# Antibody variants against protein ApaG

The target was protein ApaG from Gammaproteobacteria: MSSGDIRITTVPHYLAEHSTPDEQNYVFAYTITIQNHGSASVQLLSRRWLITDANGKVLEVEGEGVVGEQPNIAPGAVFTYTSGVNLATPLGVMEGSYRLVKQDGSEFDTPIAPFRLSLPNLIN

The starting Fv, numbered sequentially along each chain: VH: QITLKESGPTLVKPTQTLTLTCTFSGFSSDDDLIGVSWIRQPPGKALEWLASIMGKDDKFYNPSLKSRLTVTKDTSKNQVVLTMTNMDPVDTATYYCARSVDFYFDYWGQGTLVTVSS VL: DIQMTQSPSSLSTSVGDRVTITCRASQDISDYLAWYQQKPGKAPKLLIYDASNLASGVASRFSGSGSGTDFTFTISSLQPEDVATYFCQQDLMLAYTFGQGTKLEIK

All structures and outcomes here are computed predictions, untested by experiment.

## Tyrosine in place of light Asp91

Tyrosine in place of light Asp91, in CDR-L3, was predicted to weaken binding greatly. The aspartate had held target Arg116 through a salt bridge and a backbone hydrogen bond. The variant could not be placed reliably, so a poor fit for the bulky, neutral ring is only an inference.

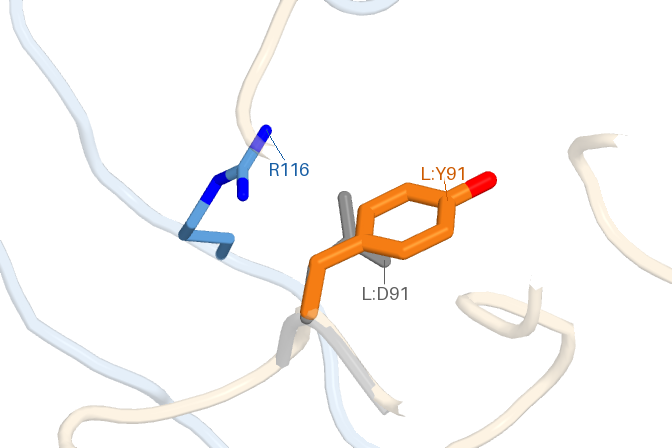
Tyrosine (orange) in place of light Asp91 (gray), with target Arg116 (blue). In every panel, a dashed line is a polar contact in that particular model; a bond that most other predictions lack is treated as absent in the text.

## Glycine in place of heavy Leu33, asparagine in place of light Tyr49

Glycine at heavy 33 and asparagine at light 49 were together predicted to be helpful, and both were carried forward. In CDR-H1, the leucine had rested against target Leu119 and Pro120, whereas glycine only grazed Pro120 and Asn121. Light 49, in the framework, made no lasting target contact either way. The contacts do not explain the gain, and neither replacement can be credited alone.

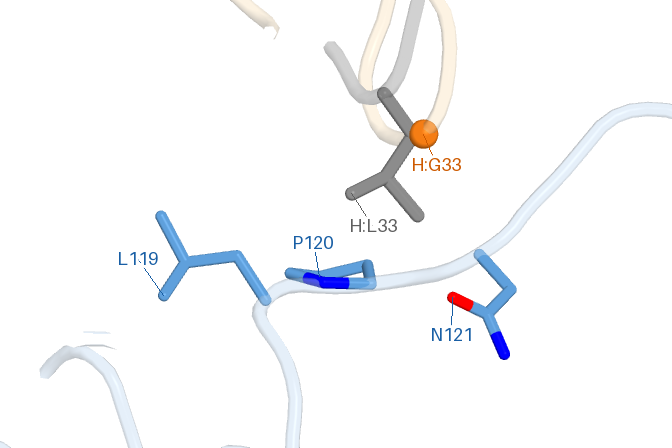
Glycine in place of heavy Leu33, with target Leu119, Pro120 and Asn121.

## Leucine in place of light Asp28, glutamate in place of light Asp91

Leucine at light 28 with glutamate at light 91 was predicted to be harmless but no improvement, and neither was kept. In CDR-L1, leucine lay against target Pro114 as aspartate had. Glutamate retained the backbone hydrogen bond to target Arg116 but lost the salt bridge. New contacts may have compensated: heavy Asp32 met target Leu119, and heavy Asp102 hydrogen-bonded to target Asn121.

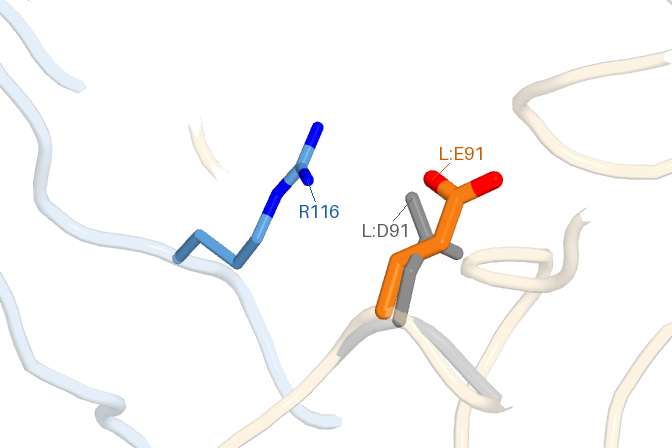
Glutamate in place of light Asp91, with target Arg116.

## Lysine in place of light Leu92

Predicted binding fell sharply with lysine in place of light Leu92. This CDR-L3 leucine had nestled against target Val93, Pro114, Phe115 and Arg116. No dependable pose emerged for the variant, but a positive charge probably suits neither that largely nonpolar patch nor its arginine.

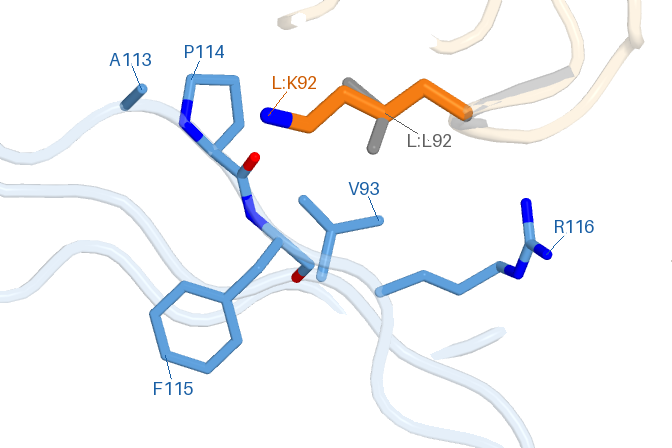
Lysine in place of light Leu92, overlaid on the earlier pose, with target Val93 and Ala113 through Arg116.

## Valine in place of heavy Ile34

Valine in place of heavy Ile34 was predicted to strengthen binding, and this variant became the best design so far. Isoleucine had only brushed target Ile123, while valine packed against it. Heavy Asp31, Asp32 and Arg99 also gained contacts with target Leu122, Leu119 and Ile123, respectively. The smaller side chain may have let CDR-H1 settle closer to this target loop.

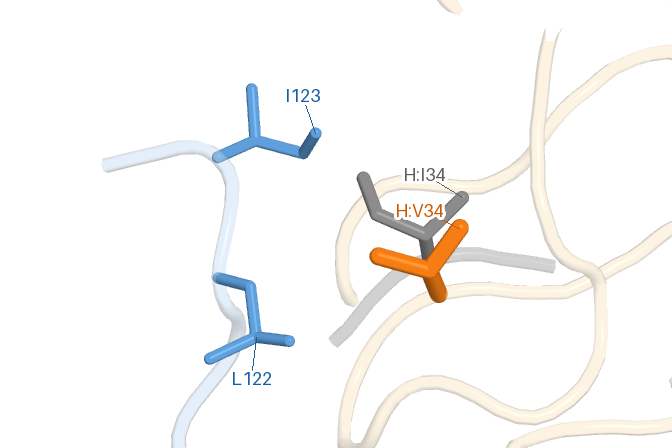
Valine in place of heavy Ile34, with target Leu122 and Ile123.

## Leucine in place of heavy Tyr104, arginine in place of light Tyr96

The pairing of leucine at heavy 104 and arginine at light 96 was predicted to be harmful. In CDR-H3, a hydrogen bond to target Asn124 gave way to packing against Ile123. In CDR-L3, a faint contact with target Leu91 was exchanged for a positive charge near Arg116, and the pose shifted. The lost bond, charge repulsion or both could be responsible.

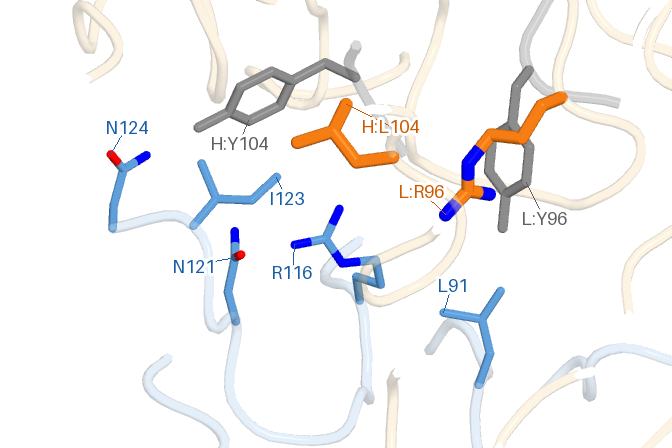
Leucine in place of heavy Tyr104 and arginine in place of light Tyr96, with target Leu91, Arg116, Ile123 and Asn124.

## Isoleucine in place of heavy Phe60

Isoleucine in place of heavy Phe60, in CDR-H2, was predicted to be very harmful. The ring had covered target Ala54, Pro90 and Leu91, but isoleucine scarcely reached Leu91, and heavy Asp58 also came away from target Pro90. This nonpolar patch seems to need a broader side chain.

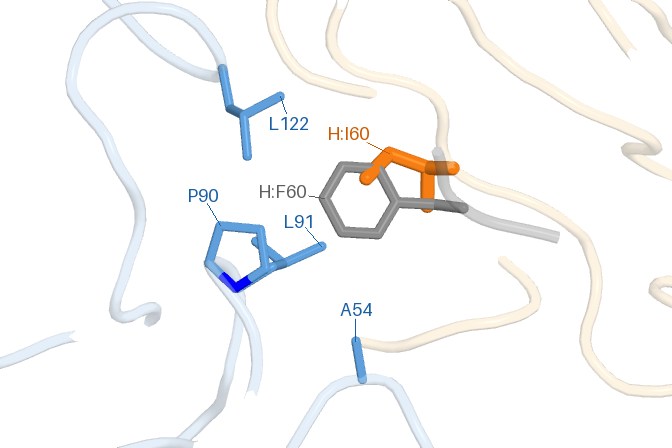
Isoleucine in place of heavy Phe60, with target Ala54, Pro90 and Leu91.

## Leucine in place of heavy Asp102

With leucine in place of heavy Asp102, in CDR-H3, binding was predicted to weaken markedly. Aspartate had formed a salt bridge with target Arg116 and a hydrogen bond with Asn121. Leucine leaned on target Arg116 and Ser118 but could supply neither polar interaction, the likely cause of the drop. Heavy Val34 and Arg99 also lost their packing against target Ile123.

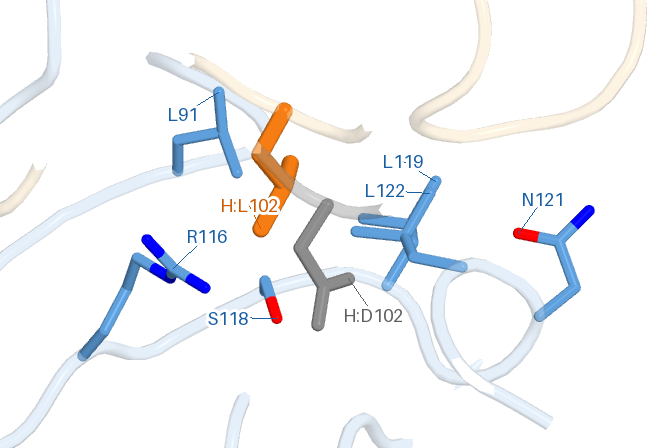
Leucine in place of heavy Asp102, with target Arg116, Ser118 and Asn121.

## Arginine in place of light Asp91

Arginine in place of light Asp91 was predicted to weaken binding severely. The backbone hydrogen bond to target Arg116 survived, but the salt bridge gave way to two neighbouring positive charges. Repulsion plausibly drove the accompanying shift in pose, in which CDR-H1 lost contacts with target Leu119, Leu122 and Ile123.

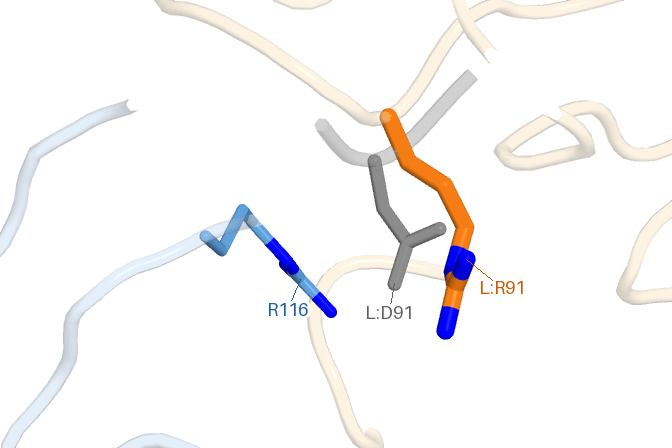
Arginine in place of light Asp91, with target Arg116.

## Asparagine in place of light Met93

In CDR-L3, asparagine in place of light Met93 was predicted to do considerable harm. Methionine had lain against target Val93, which the shorter, polar asparagine hardly reached, suggesting that length matters here. Light Leu94 gained a contact with target Leu91, but heavy-chain packing against target Arg116 and Ile123 diminished.

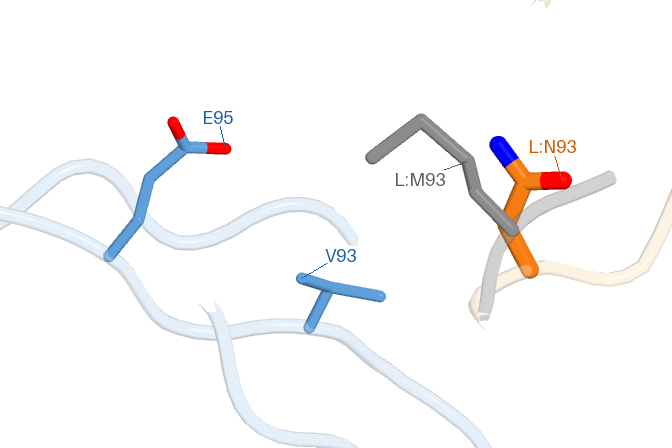
Asparagine in place of light Met93, with target Val93 and Glu95.

## Lysine in place of heavy Val101

Lysine in place of heavy Val101, in CDR-H3, was predicted to weaken binding. Valine had fitted against target Asn121 and Ile123, whereas lysine merely skimmed Asn124, and CDR-H1 lost contacts along the same target loop. A compact, nonpolar residue appears to suit this spot better than a long, charged one.

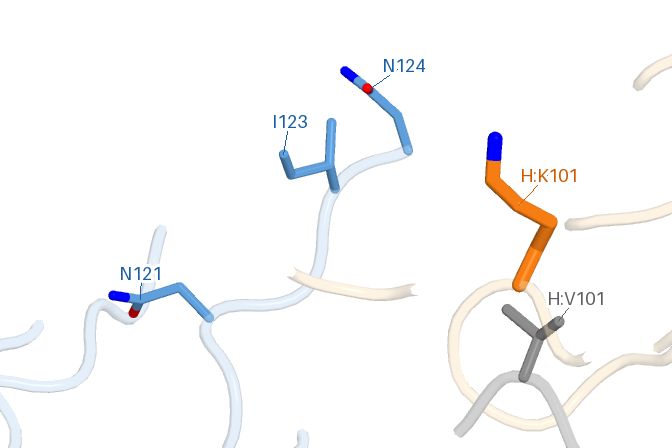
Lysine in place of heavy Val101, with target Asn121, Ile123 and Asn124.

## Phenylalanine in place of heavy Gly33, glycine in place of heavy Asp102

Phenylalanine at heavy 33 combined with glycine at heavy 102 was predicted to be highly harmful. The ring gained packing against target Pro120 and Asn121, while glycine gave up the salt bridge to Arg116 and the hydrogen bond to Asn121. The earlier leucine variant at heavy 102 points to the missing aspartate, though the phenylalanine may share the blame.

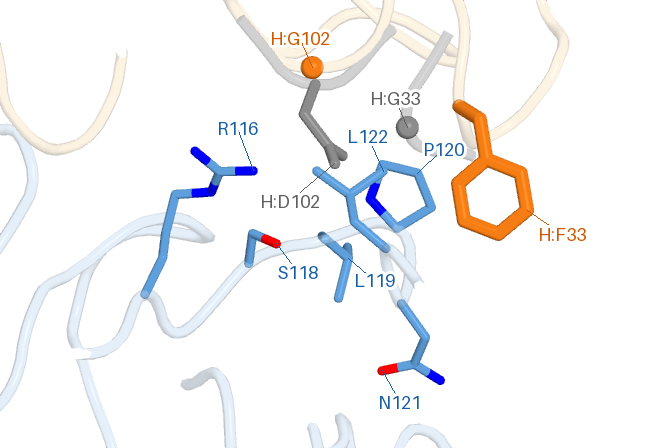
Phenylalanine in place of heavy Gly33 and glycine in place of heavy Asp102, with target Arg116, Pro120 and Asn121.

## Leucine in place of light Tyr32

Leucine in place of light Tyr32, in CDR-L1, brought a large predicted loss of binding. Tyrosine had lain against target Phe115 and Arg116 and hydrogen-bonded to the arginine's backbone. Leucine kept only the packing against Arg116, and CDR-H3 lost contacts with target Asn121 and Ile123. Both the ring and its hydroxyl probably contributed.

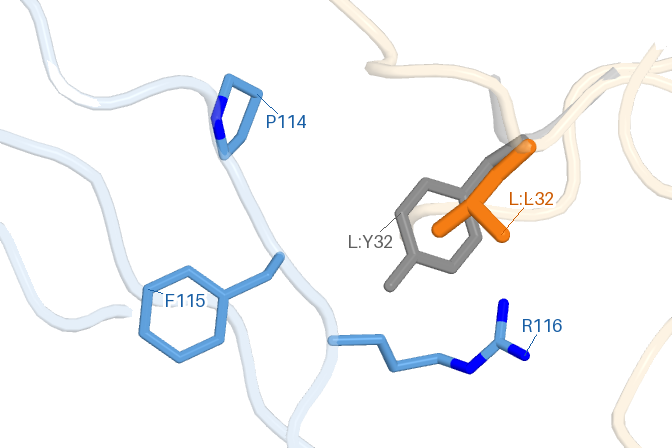
Leucine in place of light Tyr32, with target Pro114, Phe115 and Arg116.

## Leucine in place of heavy Phe60

Leucine in place of heavy Phe60 was predicted to weaken binding greatly. It held on to target Leu91 but not Ala54 or Pro90. The antibody shifted, and new backbone hydrogen bonds from heavy Gly33 to target Asn121 and Ile123 did not make up for the losses. As with isoleucine, hydrophobicity apparently could not substitute for the ring's breadth.

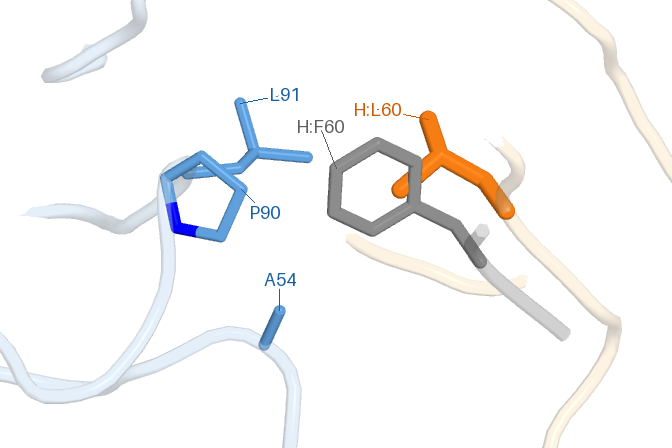
Leucine in place of heavy Phe60, with target Ala54, Pro90 and Leu91.

## Arginine in place of light Met93

Arginine in place of light Met93 was predicted to strengthen binding greatly, and it joined the best design so far. It preserved the packing against target Val93 and added a salt bridge to Glu95. Unlike asparagine, it seems to have had enough aliphatic stem to stand in for methionine while delivering a complementary charge.

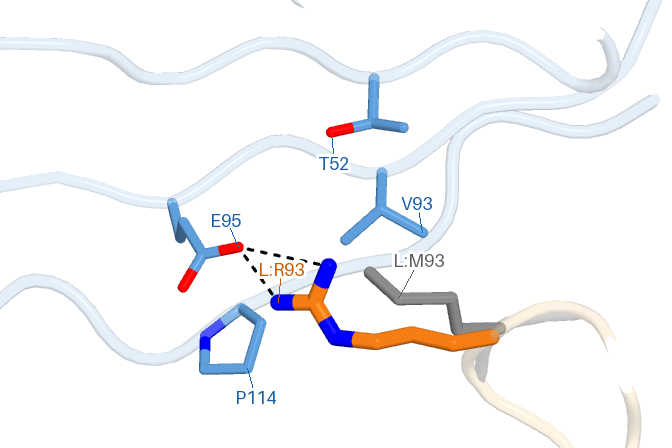
Arginine in place of light Met93, with target Val93 and Glu95.

## Tryptophan in place of heavy Asp31

Tryptophan in place of heavy Asp31, in CDR-H1, was predicted to leave binding about the same and was not kept. Aspartate had contacted target Leu122, and the indole reached Ile123 as well. The contacts do not show why the extra packing brought no benefit.

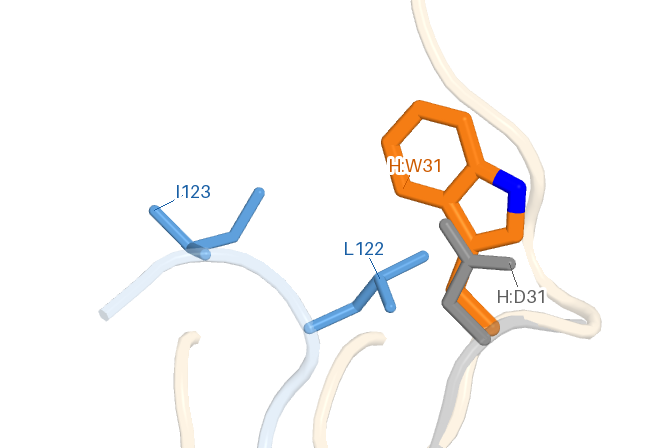
Tryptophan in place of heavy Asp31, with target Leu122 and Ile123.

## The final design and what ApaG wants from a binder

The best design overall carried heavy Gly33 and Val34 with light Asn49 and Arg93, and was predicted to bind far better than the start: VH: QITLKESGPTLVKPTQTLTLTCTFSGFSSDDDGVGVSWIRQPPGKALEWLASIMGKDDKFYNPSLKSRLTVTKDTSKNQVVLTMTNMDPVDTATYYCARSVDFYFDYWGQGTLVTVSS VL: DIQMTQSPSSLSTSVGDRVTITCRASQDISDYLAWYQQKPGKAPKLLINDASNLASGVASRFSGSGSGTDFTFTISSLQPEDVATYFCQQDLRLAYTFGQGTKLEIK

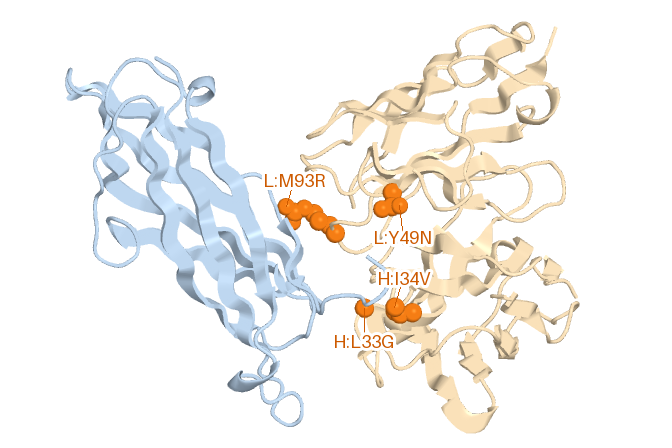
The final complex, with the target pale blue, the binder pale orange and side chains that differ from the start as orange spheres.

The predictions favor surrounding target Arg116 with aspartates at heavy 102 and light 91 and a tyrosine at light 32. Glutamate at light 91 was tolerated in a paired replacement, so acidity there may matter more than the salt bridge itself. They also favor covering the nonpolar patches, with heavy Phe60 over target Ala54, Pro90 and Leu91, and light Leu92 against target Val93, Pro114 and Phe115. At light 93 the preference is for arginine, which spans target Val93 and Glu95, and beside target Ile123 it is for compact valines at heavy 34 and 101.

The predictions argue against positive charge near target Arg116 or at heavy 101, tyrosine at light 91, an uncharged residue at heavy 102, a short polar residue at light 93, and aliphatic substitutes for the rings at heavy 60 and light 32.